A nanobody against a bacterial DUF1540 protein

The nanobody covers a surface made mostly of loops on a bacterial DUF1540 domain-containing protein. This surface joins the target's N-terminal stretch to an acidic segment and a short strand near its C-terminus. All structures and effects on binding described here are computed rather than measured.

Target: MIKTVIEMPRVSQCEMVGCVYNSKKRCHAKAITVGDFLSPECDTYLPGSAHVTQVKTDAGVGACKVIGCEFNTDYECSPDEVQLGHQDGMVRCLSYQER

Starting nanobody: QVQLVESGGGLVQAGDSLRLSCAASGRGFDLYAMGWFRQALGKEREFVAVIDPSSTTTYYTDSVKGRFTISRDNAKNTVYLQMNSLKPEDTAVYYCARRGSVRRRDLEDPSSYAYWGQGTQVTVSS

A model of the two together, with the target as the first chain:
Amino acid sequence: MIKTVIEMPRVSQCEMVGCVYNSKKRCHAKAITVGDFLSPECDTYLPGSAHVTQVKTDAGVGACKVIGCEFNTDYECSPDEVQLGHQDGMVRCLSYQER
Amino acid sequence: QVQLVESGGGLVQAGDSLRLSCAASGRGFDLYAMGWFRQALGKEREFVAVIDPSSTTTYYTDSVKGRFTISRDNAKNTVYLQMNSLKPEDTAVYYCARRGSVRRRDLEDPSSYAYWGQGTQVTVSS
């Protein structure tokens, strides 16, 4: 199943169904960036009524700018999976926890 | 700090079942894959099973497929190994492990796991 390499944490769910990369609460961008300075926002979010049609793989977390997150290690997201959703008026990493 | 404590080991006869438990402390249990490894006397630590954080994907070494089942309860920060149809060759110290932050994460490789329990002995007599 999982064979040899996980290159990036997997975005296992995203509640923001209004994002063009979202299909059935899964993110199908190739990778996302999380963070605008200290804020754990999805920096890849793109609102729209059209949605991606290529849904074979879930997105990875390519970079995380949120250095205040307990799970940020050496400027990278350390978990194997994270979840995103709508919180505090934005699309956020719901797995974020402050140090 | 993440700490892992295994329990449920013991002495049993071939054909018996045991259920191992691993209690995790610390934050983020539901964000990382969890694995079981074992080490028989005089041998290197070997991979047994792994379960992803969402509990949808499991993987087993060939010698235990169909006999062992890994599961997790994220609400209780606990991972389990149900071991059925035990054989003398299953005798080992069993270790619970949590994945680390290292990229390029081979799930069978012990070096991809950052935290380890102290182990619980399982002895299967014929």

Numbering runs sequentially along each chain, without an antibody scheme. Residues belong to the binder unless marked as the target's.

Q: Arg27 in CDR1 pairs with target Glu70 and hydrogen-bonds to target Gln97 and Glu98, while Ser54 in CDR2 grazes target Arg10 and Glu81. In CDR3, Ser101 rests on target Thr73 and Ser78, and Arg103 pairs with target Glu76. How does Arg27→Leu/Ser54→Pro/Ser101→Thr/Arg103→Thr fare?

A: It ranks far below the start, with no reliable placement on the target. Removing two positive charges facing an acidic surface is a plausible cause, though no substitution is isolated.

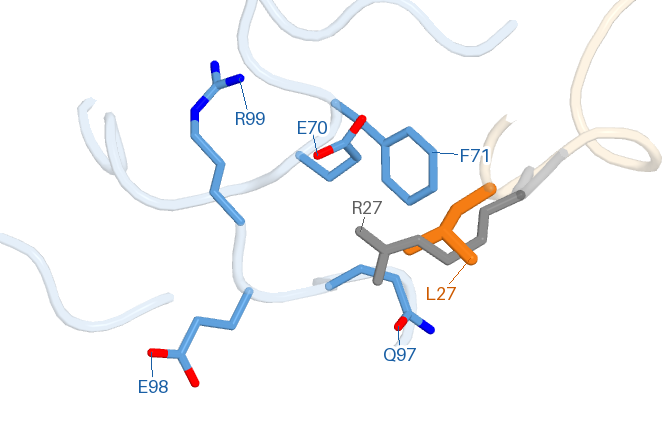
Arg27→Leu with target Glu70, Phe71 and Gln97, the old side chain in gray, the new in orange and target residues in blue. The close-ups each come from a single predicted structure, whose polar contacts are dashed; only those that persist from model to model count as bonds in the text.

Q: Pro53 in CDR2 lies against target Asp80 and Glu81. Arg105 in CDR3 touches target Ile6, hydrogen-bonds to target Ser78 and forms a salt bridge with target Asp80. What does Pro53→Lys/Arg105→His do?

A: Predicted binding is greatly reduced, and the pose is uncertain. Histidine, shorter and mostly neutral, probably cannot keep the bridge, and losing proline may loosen CDR2.

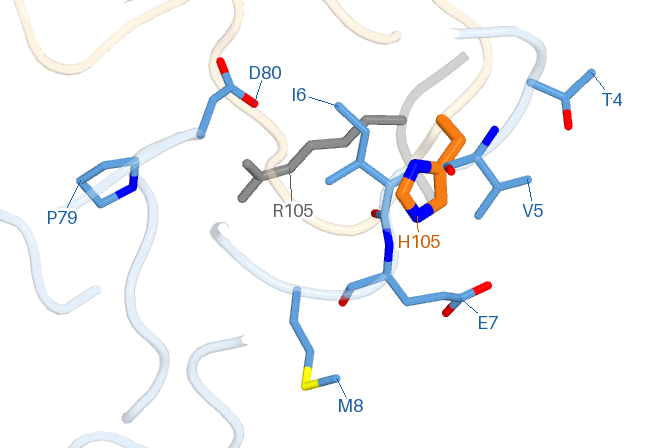
Arg105→His, laid onto the earlier pose, with target Ile6 and Asp80.

Q: Tyr59 in CDR2 only brushes target Met1. What follows from Tyr59→Phe?

A: It is predicted to be tolerated, ranking about level with the start, which is kept. Phe59 has no lasting contact, Val102 gains contacts with target Met8, Pro9 and Ser78, and Thr57 leaves target Ile2. The hydroxyl seems dispensable here.

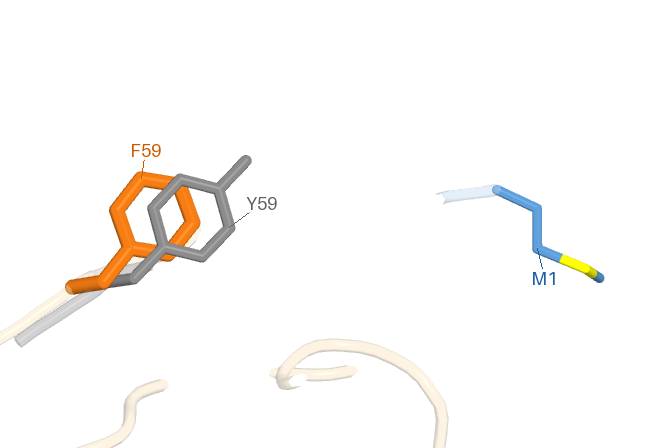
Tyr59→Phe with target Met1.

Q: Tyr32 in CDR1 sits against target Phe71, Ser78 and Pro79, hydrogen-bonding to the serine, and Arg105 pairs with target Asp80. How does Tyr32→Leu/Arg105→His compare?

A: This mutant is computed to be very unfavorable and yields no dependable complex. His105 is again a suspect, but leucine may also fit poorly where a flat ring lay.

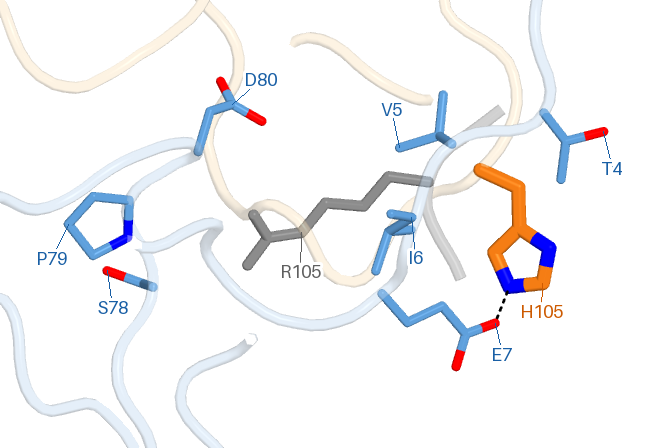
Arg105→His with target Ile6, Ser78 and Asp80.

Q: In CDR3, Arg99 forms a salt bridge with target Asp80, and Gly100 grazes target Ser78. What about Arg99→Tyr/Gly100→Thr?

A: The pair is predicted to weaken binding sharply, leaving the pose unresolved. Tyrosine cannot supply the charge, and threonine may crowd or strain the loop.

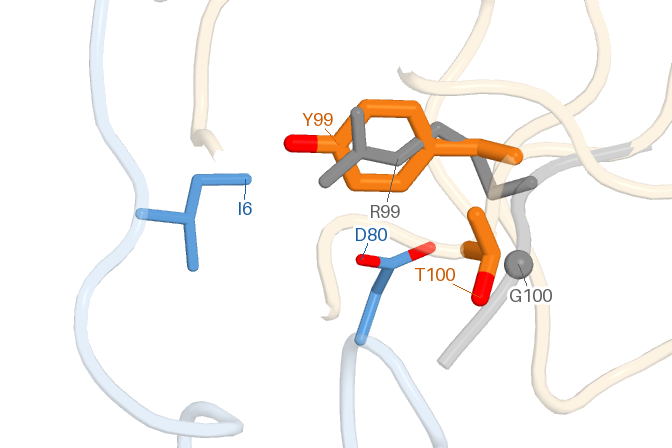
Arg99→Tyr/Gly100→Thr, laid onto the earlier pose, with target Ile6 and Asp80.

Q: Leu31 in CDR1 nestles against target Phe71, Pro79 and Ser95, and Leu107 in CDR3 against target Ile2 and Ile6. Arg27 and Arg103 pair with target glutamates. Where does Arg27→Leu/Leu31→Ile/Arg103→Gln/Leu107→Ile rank?

A: It ranks far lower, without a trustworthy pose. The lost charges could be responsible, as could isoleucine's branching close to the backbone.

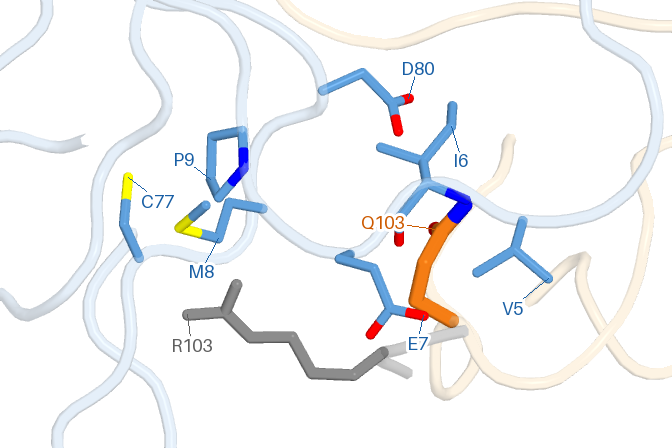
Arg103→Gln, laid onto the earlier pose, with target Ile6, Glu7 and Met8.

Q: Leu31 and Tyr32 share target Phe71 and Pro79, while Arg103 reaches target Glu76. What is the effect of Leu31→Val/Tyr32→Phe/Arg103→Pro?

A: It is predicted to be highly damaging, and no clear pose emerges. Valine may fall short of the hydrophobic patch, or proline may distort CDR3.

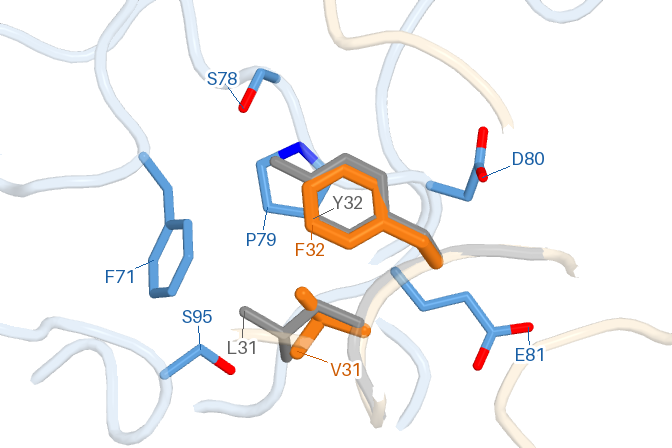
Leu31→Val/Tyr32→Phe, laid onto the earlier pose, with target Phe71, Ser78 and Pro79.

Q: Tyr32 and Ser101 both touch target Ser78, Ser54 skims target Arg10 and Glu81, and Arg103 pairs with target Glu76. How does Tyr32→Phe/Ser54→Arg/Ser101→Ala/Arg103→Lys fare?

A: Predicted binding is improved, making this the best design so far. Phe32 keeps the ring's packing without the hydrogen bond, and Arg54 hydrogen-bonds to target Gln83. Ala101 touches target Thr73, Lys103 only grazes target Asp74, and Thr57 leaves target Ile2. Credit cannot be divided, but neither the tyrosine hydroxyl nor the bridge to target Glu76 appears essential.

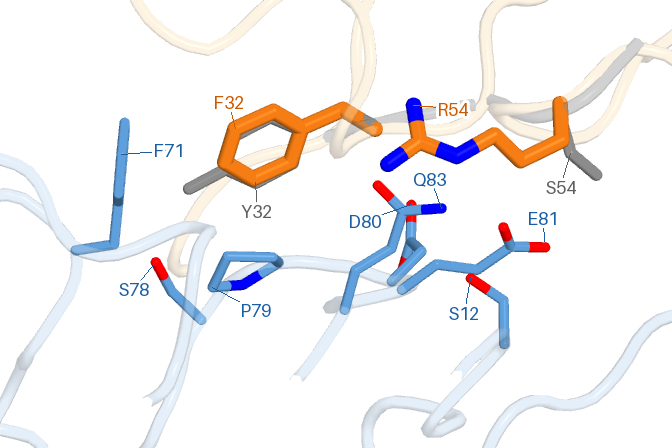
Tyr32→Phe/Ser54→Arg with target Phe71, Pro79 and Gln83.

Q: In this design, Pro53 touches target Glu81 and Glu108 in CDR3 touches target Thr4. Leu107 lies on target Thr4 and Ile6, pairing backbones with the threonine. What does Pro53→Asp/Leu107→Ile/Glu108→Leu do?

A: It ranks far lower and cannot be placed reliably. Aspartate may be repelled by target Glu81, and isoleucine may disturb the backbone pairing.

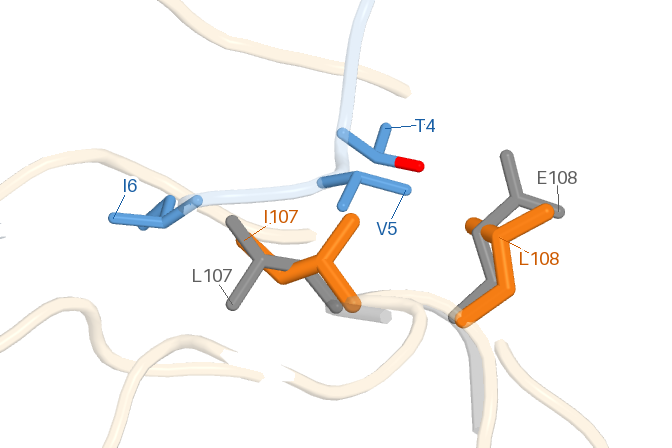
Leu107→Ile/Glu108→Leu, laid onto the earlier pose, with target Thr4, Val5 and Ile6.

Q: Arg54 bonds to target Gln83, Lys103 brushes target Asp74, and Glu108 rests on target Thr4. What comes of Arg54→Ser/Lys103→Arg/Glu108→Arg?

A: The combination is computed to be favorable and is carried forward. Restored Ser54 hydrogen-bonds to target Arg10 and Glu81, restored Arg103 has no stable partner, and Arg108 adds a hydrogen bond to target Thr4. The new bonds at either site could explain the gain.

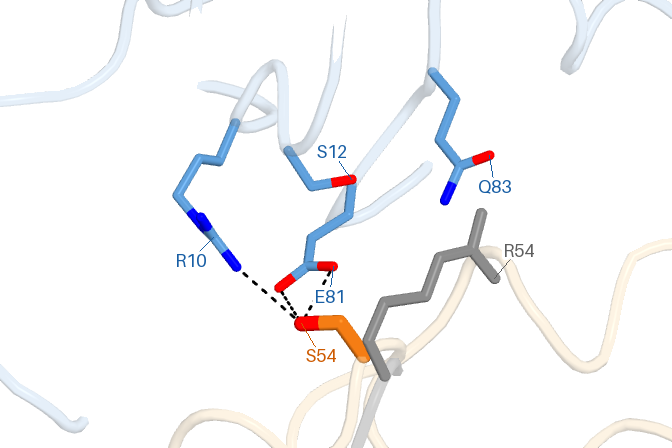
Arg54→Ser with target Arg10, Glu81 and Gln83.

Q: Arg99 pairs with target Asp80, Ala101 touches target Thr73, and Arg108 bonds to target Thr4. How does Arg99→Leu/Ala101→Asn/Arg108→Glu compare?

A: Predicted binding is severely reduced, with no settled pose. Since earlier designs accommodate Glu108, losing the Arg99 salt bridge seems a likelier cause, though this mutant cannot prove it.

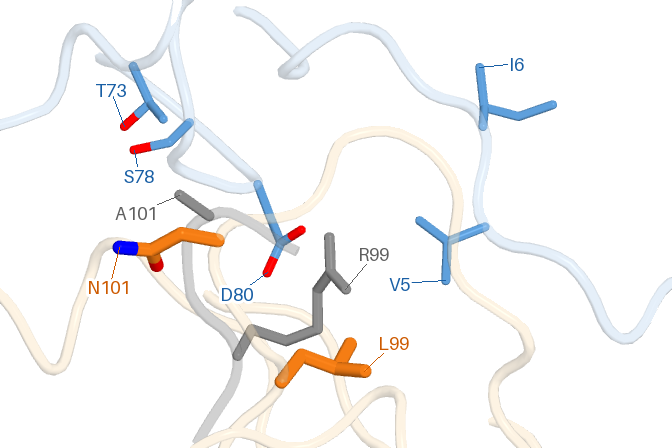
Arg99→Leu/Ala101→Asn with target Thr73, Ser78 and Asp80.

Q: The backbone of Ala33 in CDR1 hydrogen-bonds to target Asp80, and Asp52 in CDR2 sits near the like charge of target Glu81. What about Ala33→Ser/Asp52→Arg?

A: The pair is computed to be strongly unfavorable. Ser33 adds a side-chain bond to target Asp80, but Arg52 hardly reaches target Glu81. The nanobody shifts, Ser54 loses bonds to target Arg10 and Glu81, and Arg105 comes off target Ile6. These losses probably outweigh the added bond.

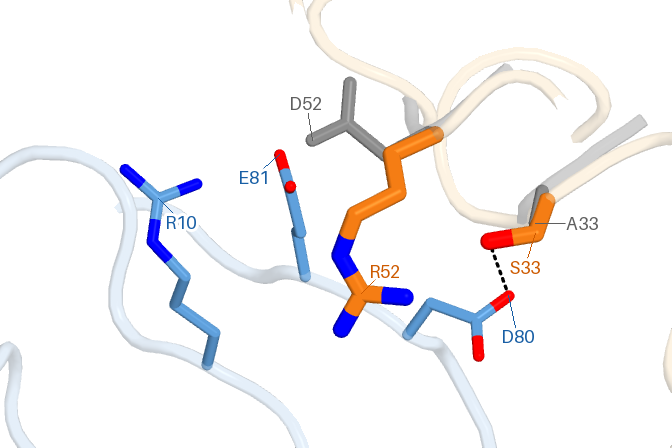
Ala33→Ser/Asp52→Arg with target Arg10, Asp80 and Glu81.

Q: Leu31 and Phe32 cover target Phe71 and Pro79, Pro53 meets target Asp80 and Glu81, and Leu107 lies on target Thr4 and Ile6. Where does Leu31→Asp/Phe32→Tyr/Pro53→Ala/Leu107→Thr rank?

A: It ranks far lower, and its placement is uncertain. Tyr32 is accommodated in the start, so suspicion falls on burying a charge at position 31 and thinning the packing at 53 and 107.

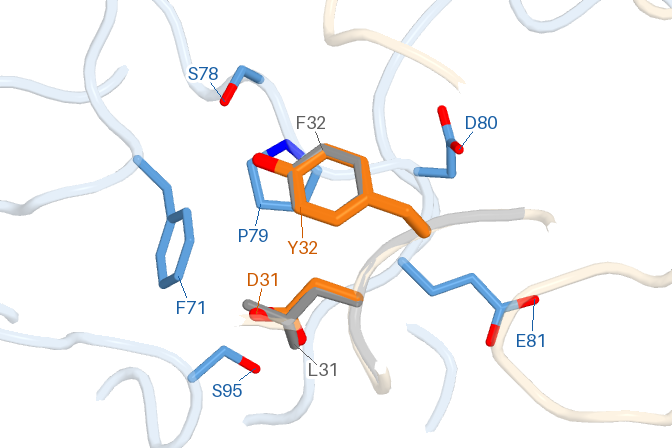
Leu31→Asp/Phe32→Tyr, laid onto the earlier pose, with target Phe71, Pro79 and Asp80.

Q: Asp52 still lies close to target Glu81. What does Asp52→Arg do alone?

A: It is predicted to weaken binding. Arg52 finds a salt bridge with target Glu7, but the pose shifts again, parting Ser54 from target Arg10 and undoing the packing of Arg105 against target Ile6 and Glu7. Arginine's bulk seems to cost more than relieving the repulsion gains.

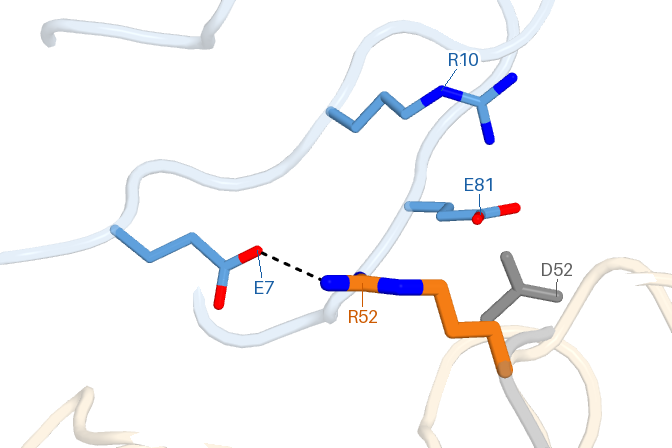
Asp52→Arg with target Glu7, Arg10 and Glu81.

Q: Ala33 bonds to target Asp80 through its backbone, and Ala101 rests on target Thr73. How does Ala33→Ser/Ala101→Asn fare?

A: It is predicted to strengthen binding, and both substitutions are kept. Ser33 holds target Asp80 by both backbone and hydroxyl. Asn101 has no lasting contact, but Val102 settles onto target Thr73, Glu76 and Ser78, while Ser54 loses its hydrogen bonds. The new bond or the CDR3 packing may be responsible, though any benefit from serine depends on context, since it does not rescue Arg52.

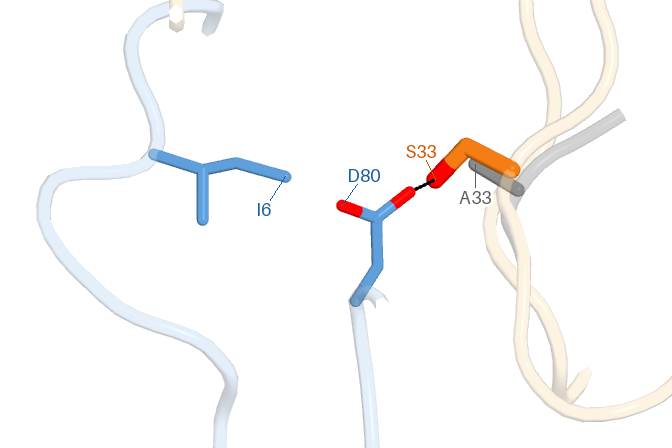
Ala33→Ser with target Ile6 and Asp80.

Q: Arg99 lies against target Asp80 in a salt bridge. What follows from Arg99→Lys?

A: Predicted binding is greatly reduced. Lys99 still touches target Asp80 but trades the bridge for a hydrogen bond to the backbone of target Ser78. Val102 loses its packing, although Ser54 regains its bonds. Charge alone appears insufficient, suggesting that the site needs arginine's reach and flat guanidinium group.

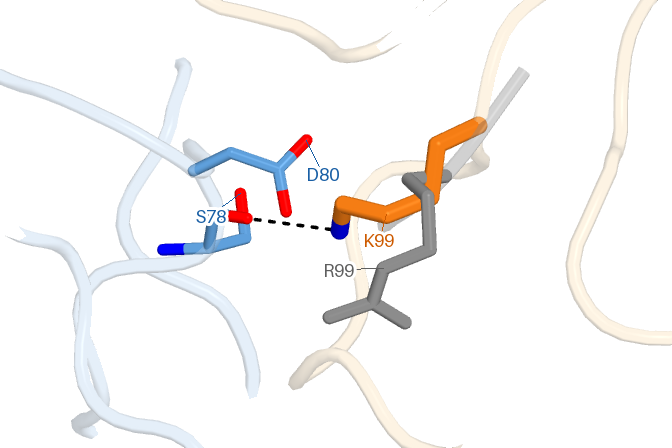
Arg99→Lys with target Ser78 and Asp80.

Q: Ser111 in CDR3 makes no persistent contact with the target. What is the effect of Ser111→Ala?

A: It is predicted to be advantageous and joins the best design so far. Ala111 has no persistent contact either, though Arg105 gains packing against target Glu7. The contacts do not clearly explain the result, which may reflect a change in loop shape.

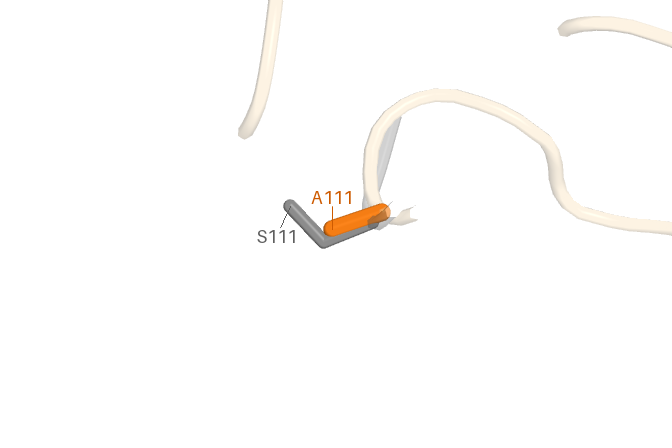
Ser111→Ala, with no target residue close enough to be drawn.

Q: Asp106 in CDR3 hydrogen-bonds to target Thr4 and touches target Val5. How does Asp106→Ser compare?

A: It ranks far lower, with no dependable pose, so aspartate stays. Serine is shorter and uncharged, and probably cannot hold CDR3 against the target's N-terminal stretch as the carboxylate does.

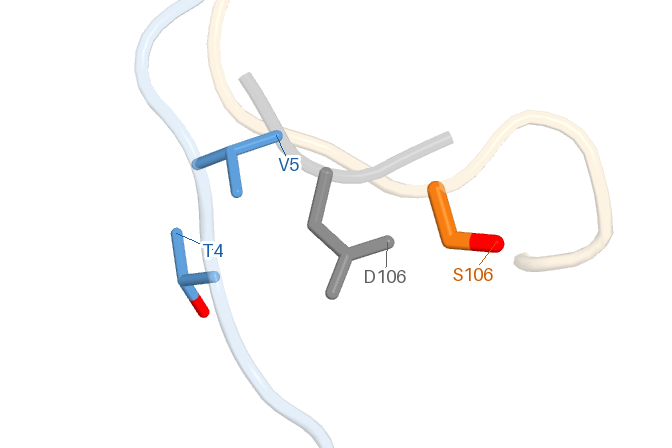
Asp106→Ser with target Thr4 and Val5.

The best design overall carries Tyr32→Phe/Ala33→Ser/Ser101→Asn/Glu108→Arg/Ser111→Ala. It ranks far above the start, and its interface is predicted with confidence.

Final nanobody: QVQLVESGGGLVQAGDSLRLSCAASGRGFDLFSMGWFRQALGKEREFVAVIDPSSTTTYYTDSVKGRFTISRDNAKNTVYLQMNSLKPEDTAVYYCARRGNVRRRDLRDPASYAYWGQGTQVTVSS

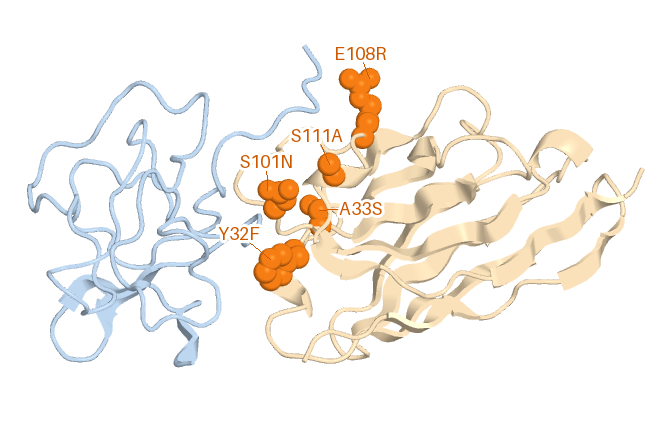
The final complex, with the target in pale blue, the binder in pale orange and side chains that differ from the start as orange spheres.

The predictions favor a binder that surrounds target Asp80, with salt bridges from Arg99 and Arg105, hydrogen bonds from Ser33 and packing from Pro53. The evidence is clearest at position 99, where even lysine is a poor replacement. Nearby, they favor leucine at 31 and an aromatic ring at 32 over target Phe71 and Pro79, with Arg27 reaching target Glu70, although these preferences rest on mutants with several substitutions.

They also favor a CDR3 that runs along the target's N-terminal stretch, pairing backbones through Arg105 and Leu107 while Asp106 and Arg108 hydrogen-bond to target Thr4. Positions 54, 59, 101 and 103 accept some variation, and alanine is preferred to serine at 111. The changes to avoid, by these predictions, are replacing the arginines around target Asp80, shortening Asp106 to serine, placing arginine at 52 and, less certainly, altering the leucines at 31 and 107 or the proline at 53.